User: The target is a Holliday junction resolvase from Bacillota.

Target sequence: MAKSEGQVRSRKQEQRITRSLKEIGMQARTQMASGSLWFAKSDVVSDLFQIEAKTRAKASKTMSIKKEWMDKIGQEAFEEGKLPALAFSFGDSTDYFVLKDQDFLALIEELIELRKRGEQDA

Starting nanobody, numbered sequentially: QGQLVESGGGLVQPGGSLRLSCADAGDISTALMLAWYRQAPGKERELVARIILRLNTQYADFVKGRFTISRDNAKSTLYLQMNSLKPEDTAMYYCARRLRRQMDPGDLYWGQGTRVTVSA

This is the structural model for those sequences.
């Protein structure tokens, strides 16, 4: 039996996110079903993020974000020494990312510090 | 690649304090994650504290506010301030870093460790 439209869409989303991360110079891969039997795994991993991916069927206009999704990826990311992210799409090729405020601000602080160093080195 | 060298361990009484240092011959500002782990005899290594990027700190539950991780990029040094020490904190303490292209926990770059003994 062929994979459902939802399964195909989810796989494409995971692959798209992985490719995008690699294009900006990060190490990244999709998480395959591993030999580990009972542990939930994030859908995409990189050298900085553990990412859970969700996609809606077709052109939905809304999406509810469950706190349990953020809690799960948060615990997985903590165990792996990474930042958690939830990625979602409305069935097209645009992905949106949900981060905790603390993590979002940490990325901005890093950017600011790197730019300061580039200006001082120039 | 630089070498991580821990120092500052020693023997201390319960309730005492120690400050661990981890000098990195390379530039710690390029690390994605810096961390302290510990390993008691006969136990697995466990995360104590970490910094992801510049300032995103996280602590293991057993720390309960007693330890503080920090970094000094100018000195290329990672610190762990340990207060209110307990006998169960007795362990070898290791610093670790994750660089770009290191995706898995087993890919961490480790120091040699410094011993902390908390004993009456």
């Amino acid at each position: 039996m062929a994979k459902s439209e939802g399964q195909v869409r989810s796989r494409k989303q995971e692959q798209r996110i992985t490719r995008s991360l690699k294009e900006i110079g990060m190490q990244a891969r999709t998480q395959m079903a591993s030999g580990s039997l009972w542990f939930a795994k994030s859908d995409v991993v990189s050298d900085l993020f553990q990412i859970e991916a969700k996609t809606r069927a077709k052109a939905s206009k809304t999406m509810s974000i469950k706190k349990e999704w953020m809690d799960k990826i948060g615990q997985e990311a903590f165990e792996e020494g990474k930042l958690p992210a939830l990625a979602f799409s409305f069935g097209d090729s645009t992905d949106y990312f949900v981060l905790k405020d603390q993590d979002f601000l940490a990325l901005i602080e890093e950017l600011i510090e790197l730019r300061k160093r580039g200006e001082q080195d120039a | 690649q630089g070498q991580l060298v821990e120092s500052g361990g020693g023997l201390v009484q319960p309730g005492g304090s120690l400050r661990l240092s981890c000098a990195d011959a390379g530039d710690i500002s390029t690390a994605l994650m810096l961390a302290w782990y510990r390993q008691a005899p006969g136990k697995e290594r466990e995360l104590v504290a970490r910094i992801i990027l510049r300032l995103n700190t996280q602590y293991a539950d057993f720390v309960k506010g007693r330890f503080t991780i920090s970094r000094d990029n100018a000195k290329s040094t990672l610190y762990l301030q340990m207060n209110s020490l307990k006998p169960e904190d007795t362990a070898m303490y290791y610093c670790a870093r994750r660089l770009r292209r290191q995706m898995d926990p087993g890919d961490l770059y480790w120091g040699q460790g410094t011993r902390v003994t908390v004993s009456a």

The structures are computed rather than measured, so every effect on binding is a prediction.

What does R54H do in the binder's CDR2?

Advisor: Predicted affinity is lower than for the starting design. Arg54 forms a salt bridge with target Glu110 and rests against Glu113, although the target's like-charged Arg117 is nearby. Histidine is shorter and mostly neutral, so it probably cannot keep that bridge, but the variant cannot be placed reliably.

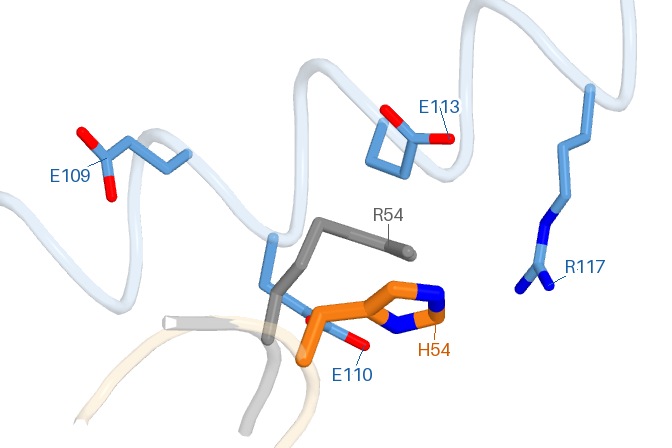
R54H, with the old side chain gray, the new one orange, and target Glu109, Glu110, Glu113 and Arg117 blue. Here and below, any dashes link polar atoms that lie close in one sampled model; the description keeps to bonds found in a majority of the models.

User: What about R101S in CDR3?

Advisor: Predicted affinity is about the same, so the starting design stays. Arg101 lies against target Gln27 and hydrogen-bonds through its backbone to Asp47. Serine's backbone bonds to Gln27 instead, suggesting that the long side chain is dispensable.

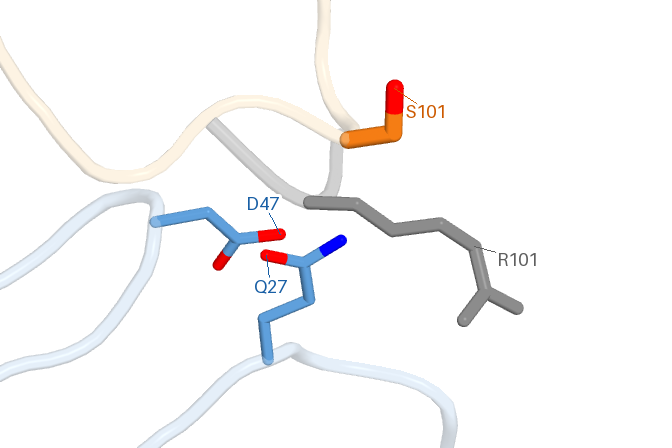
R101S beside target Gln27 and Asp47.

User: How does M103H fare in the same loop?

Advisor: It lowers predicted affinity. Met103 nestles among target Gln27, Ala28, Arg29, Val45 and Ser46, with a backbone hydrogen bond to Lys82. The variant has no dependable pose, but a rigid, polar ring may fit this surface less well than flexible methionine.

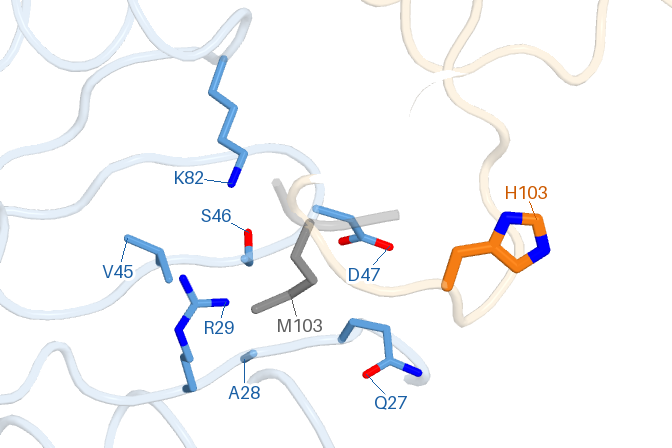
M103H laid onto the earlier pose, with target residues including Gln27, Arg29, Ser46 and Lys82.

User: And M33Y in CDR1?

Advisor: Predicted affinity is lower here too. Met33 only grazes target Gly81, and the variant's placement is uncertain, so the contacts do not explain the loss.

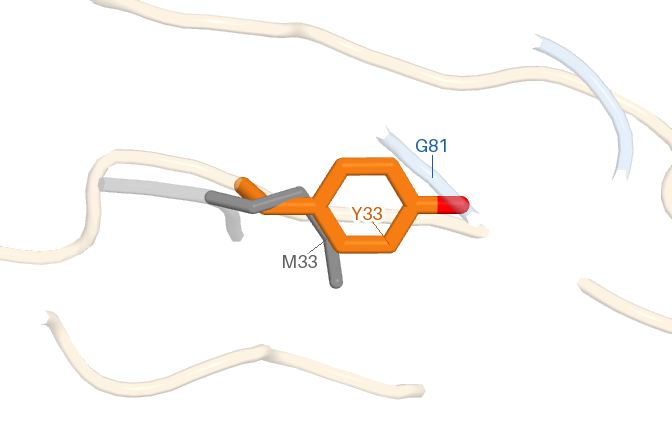
M33Y near target Gly81.

User: What happens with R54K?

Advisor: The result is lower predicted affinity. Lysine keeps the positive charge, yet gives no trustworthy pose. Charge alone therefore seems insufficient: the contacts with target Glu110 and Glu113 may depend on arginine's reach and broad guanidinium group.

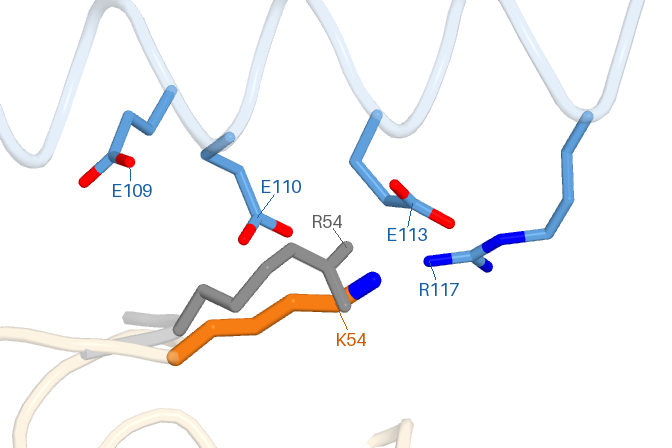
R54K with target Glu109, Glu110, Glu113 and Arg117.

User: What does L55S do next door?

Advisor: Predicted affinity is higher, making this the best design so far. Leu55 hardly reaches target Glu109, whereas serine hydrogen-bonds to it. A small hydroxyl plausibly suits this acidic helix better than a hydrocarbon. Binder Arg54 also gains contact with Glu109, and binder Asn56 bonds to the backbone of target Gln102.

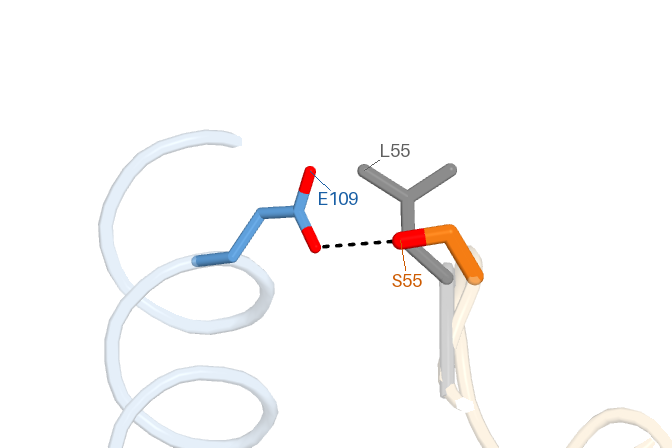
L55S beside target Glu109.

User: With Ser55 carried forward, how does R98W in CDR3 compare?

Advisor: Predicted affinity is much lower. Arg98 hydrogen-bonds to the backbone of target Glu80 and leans on Lys82 despite their shared charge. Bulky tryptophan may lose that bond and crowd the site, though its position cannot be established.

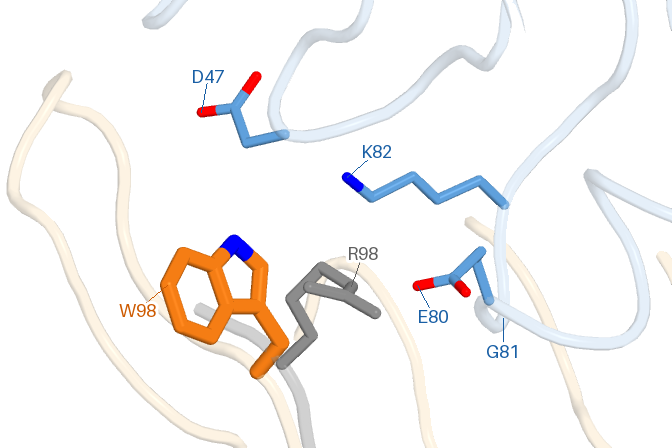
R98W laid onto the earlier pose, with target Asp47, Glu80, Gly81 and Lys82.

User: What about a trial pairing I52L in CDR2 with M103E?

Advisor: Together they give far lower predicted affinity. Leu52 keeps isoleucine's contacts with target Lys82 and Leu83 and adds Leu48. Glu103, however, gives up methionine's broad packing and backbone bond, merely brushing target Gln27, while binder Arg101 loses its hold on Gln27 and Asp47. A carboxylate may be costly to bury here, but this trial does not separate the substitutions.

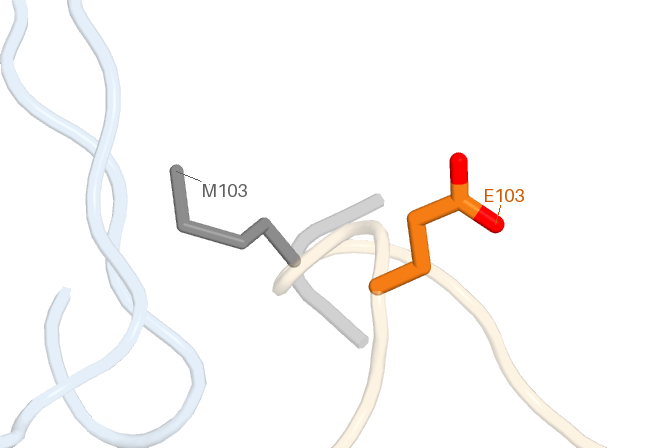
M103E, with the old binder laid onto the new pose and no target residue close enough to draw.

User: And P105V in CDR3?

Advisor: Predicted affinity comes out lower. Pro105 sits against target Glu80, while valine finds no lasting contact. New contacts appear, including a salt bridge from binder Arg100 to target Glu110, but binder Arg101 and Met103 both leave target Gln27. Proline's ring may help shape the loop.

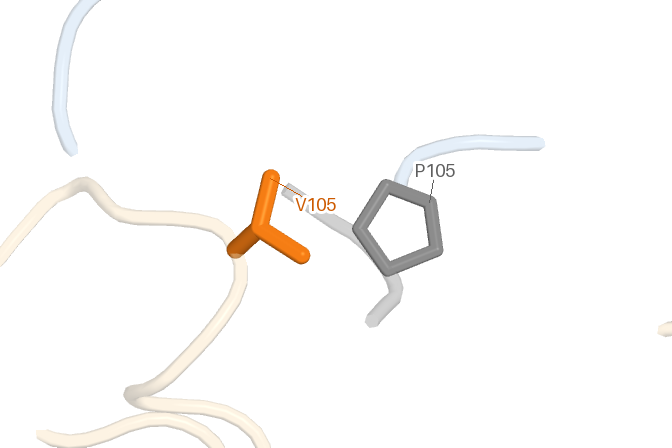
P105V, with the old binder laid onto the new pose and no target residue within drawing range.

User: What does R101G do?

Advisor: It gives higher predicted affinity and joins Ser55 in the best design so far. Glycine loses arginine's contact with target Gln27 but keeps the backbone bond to Asp47, and binder Arg98 gains a bond to the backbone of target Gly81. Binder Met103 and Pro105 lose contact with target Val45 and Glu80, respectively. Since serine made little difference in the starting design, the benefit may come from glycine's backbone freedom more than from removing arginine.

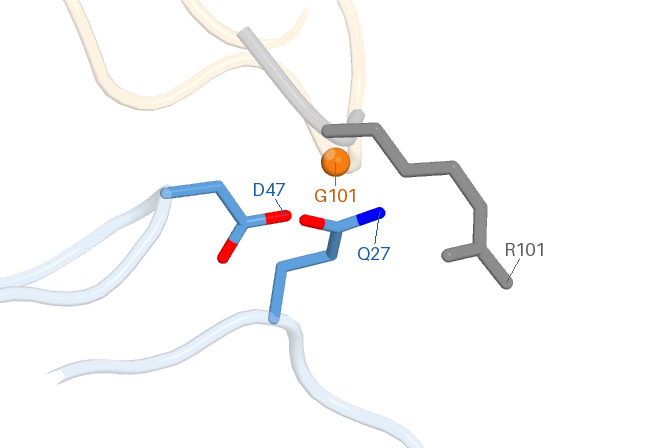
R101G beside target Gln27 and Asp47.

User: On that design, what about Q58N in CDR2 with R100F in CDR3?

Advisor: Predicted affinity is higher, and both substitutions are carried forward. Asn58 lies against target Phe78 as glutamine does, and Phe100, like arginine, only skims target Asp47. Binder Leu53 loses contact with target Leu107. These contacts do not explain the gain, and neither substitution can be credited alone.

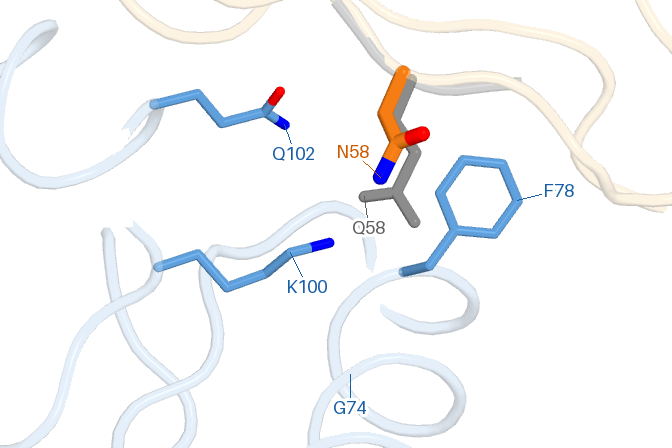
Q58N with target Gly74, Phe78, Lys100 and Gln102.

User: How do I52N and R54Y fare together?

Advisor: Predicted affinity is far lower, with no reliable pose. Ile52 fits against target Lys82 and Leu83, while Arg54 bridges to Glu110 and touches Glu109 and Glu113. The pair makes a hydrophobic contact polar and removes a positive charge, and either change could contribute.

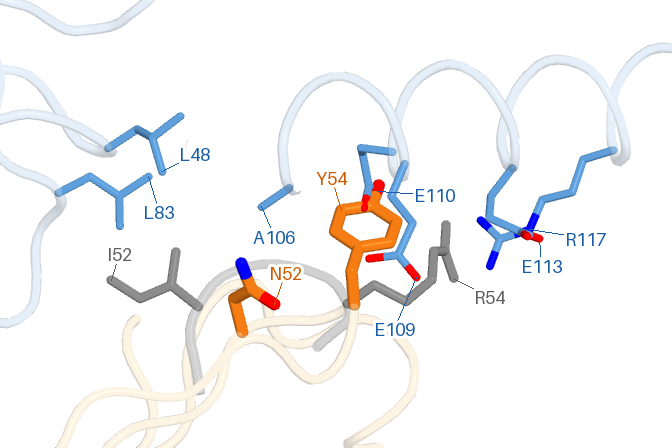
I52N and R54Y laid onto the earlier pose, with target residues including Leu48, Leu83, Glu110 and Glu113.

User: What about N56Y in CDR2?

Advisor: This substitution leaves predicted affinity much lower. Asn56 hydrogen-bonds to target Asp103 and the backbone of Gln102, and touches Ala106. Tyrosine still contacts these residues, reaches Leu83 and bonds to Asp103, but loses the Gln102 bond. Although binder Arg50 gains contacts, binder Leu53 leaves target Leu48 and Ala106, and Arg54 leaves target Glu109. The larger ring may fit at its neighbors' expense.

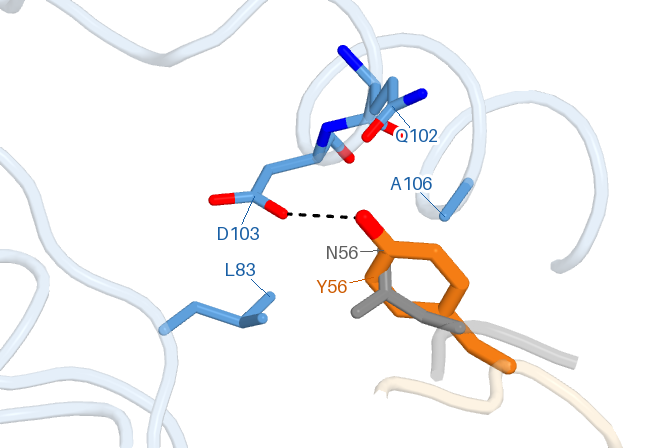
N56Y among target Leu83, Gln102, Asp103 and Ala106.

User: And R54P?

Advisor: Predicted affinity is lower than for the best design so far. Proline touches target Glu109 and Glu110, and binder Leu53 regains target Leu107, but the salt bridge and the Glu113 contact are gone. As with histidine and lysine, the likely cost is losing arginine's combination of charge and reach.

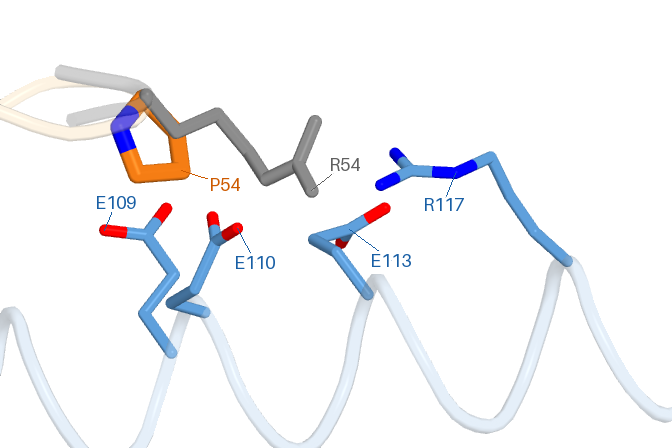
R54P with target Glu109, Glu110, Glu113 and Arg117.

User: What do Y59T in CDR2 and Q102H in CDR3 do?

Advisor: Predicted affinity is essentially unchanged, and the pair is not kept. Before and after, binder position 59 has only glancing contact with target Phe78, as does binder position 102 with target Asp47, which fits a peripheral role.

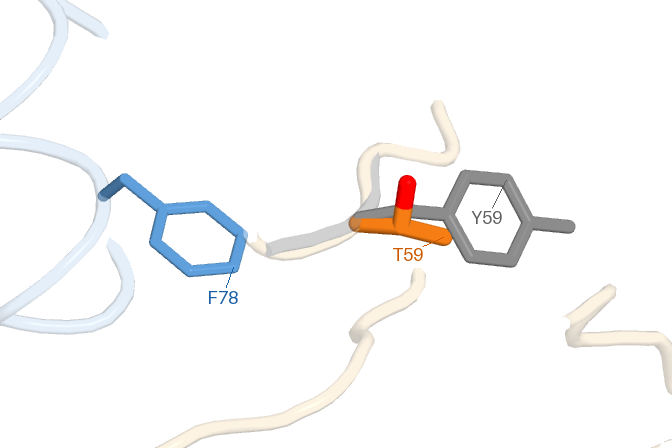
Y59T near target Phe78.

User: Which design is best overall, and what does this target want from a binder?

Advisor: The best carries L55S, Q58N, R100F and R101G. Its predicted affinity is much higher than the starting design's, with moderate confidence in the modeled interface.

Its sequence: QGQLVESGGGLVQPGGSLRLSCADAGDISTALMLAWYRQAPGKERELVARIILRSNTNYADFVKGRFTISRDNAKSTLYLQMNSLKPEDTAMYYCARRLFGQMDPGDLYWGQGTRVTVSA

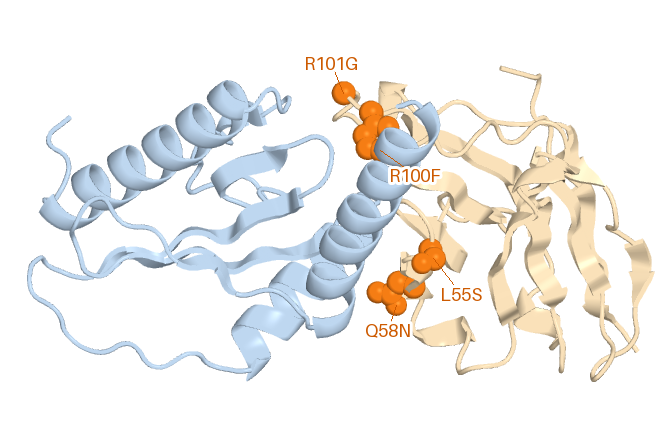
The final complex, with the target pale blue, the binder pale orange and side chains that differ from the start as orange spheres.

In CDR2, the predictions favor arginine at 54 for target Glu110, with small hydrogen-bonding residues beside it: serine at 55 for Glu109, and asparagine at 56 for Gln102 and Asp103. Hydrophobic Ile52 and Leu53 cover target Leu83 and Leu48, while binder Leu47, Asn58 and Ala60 meet target Phe78.

In CDR3, they favor arginine at 98 to bond with the target's backbone, glycine at 101, flexible methionine at 103 against target Gln27, Ala28, Ser46 and Asp47, and proline at 105, perhaps for loop shape. Binder Asp104 pairs with target Arg29, though no trial tests it.

They disfavor large aromatic rings at binder positions 33, 56 and 98, histidine and probably glutamate at 103, and replacing Arg54, even with lysine.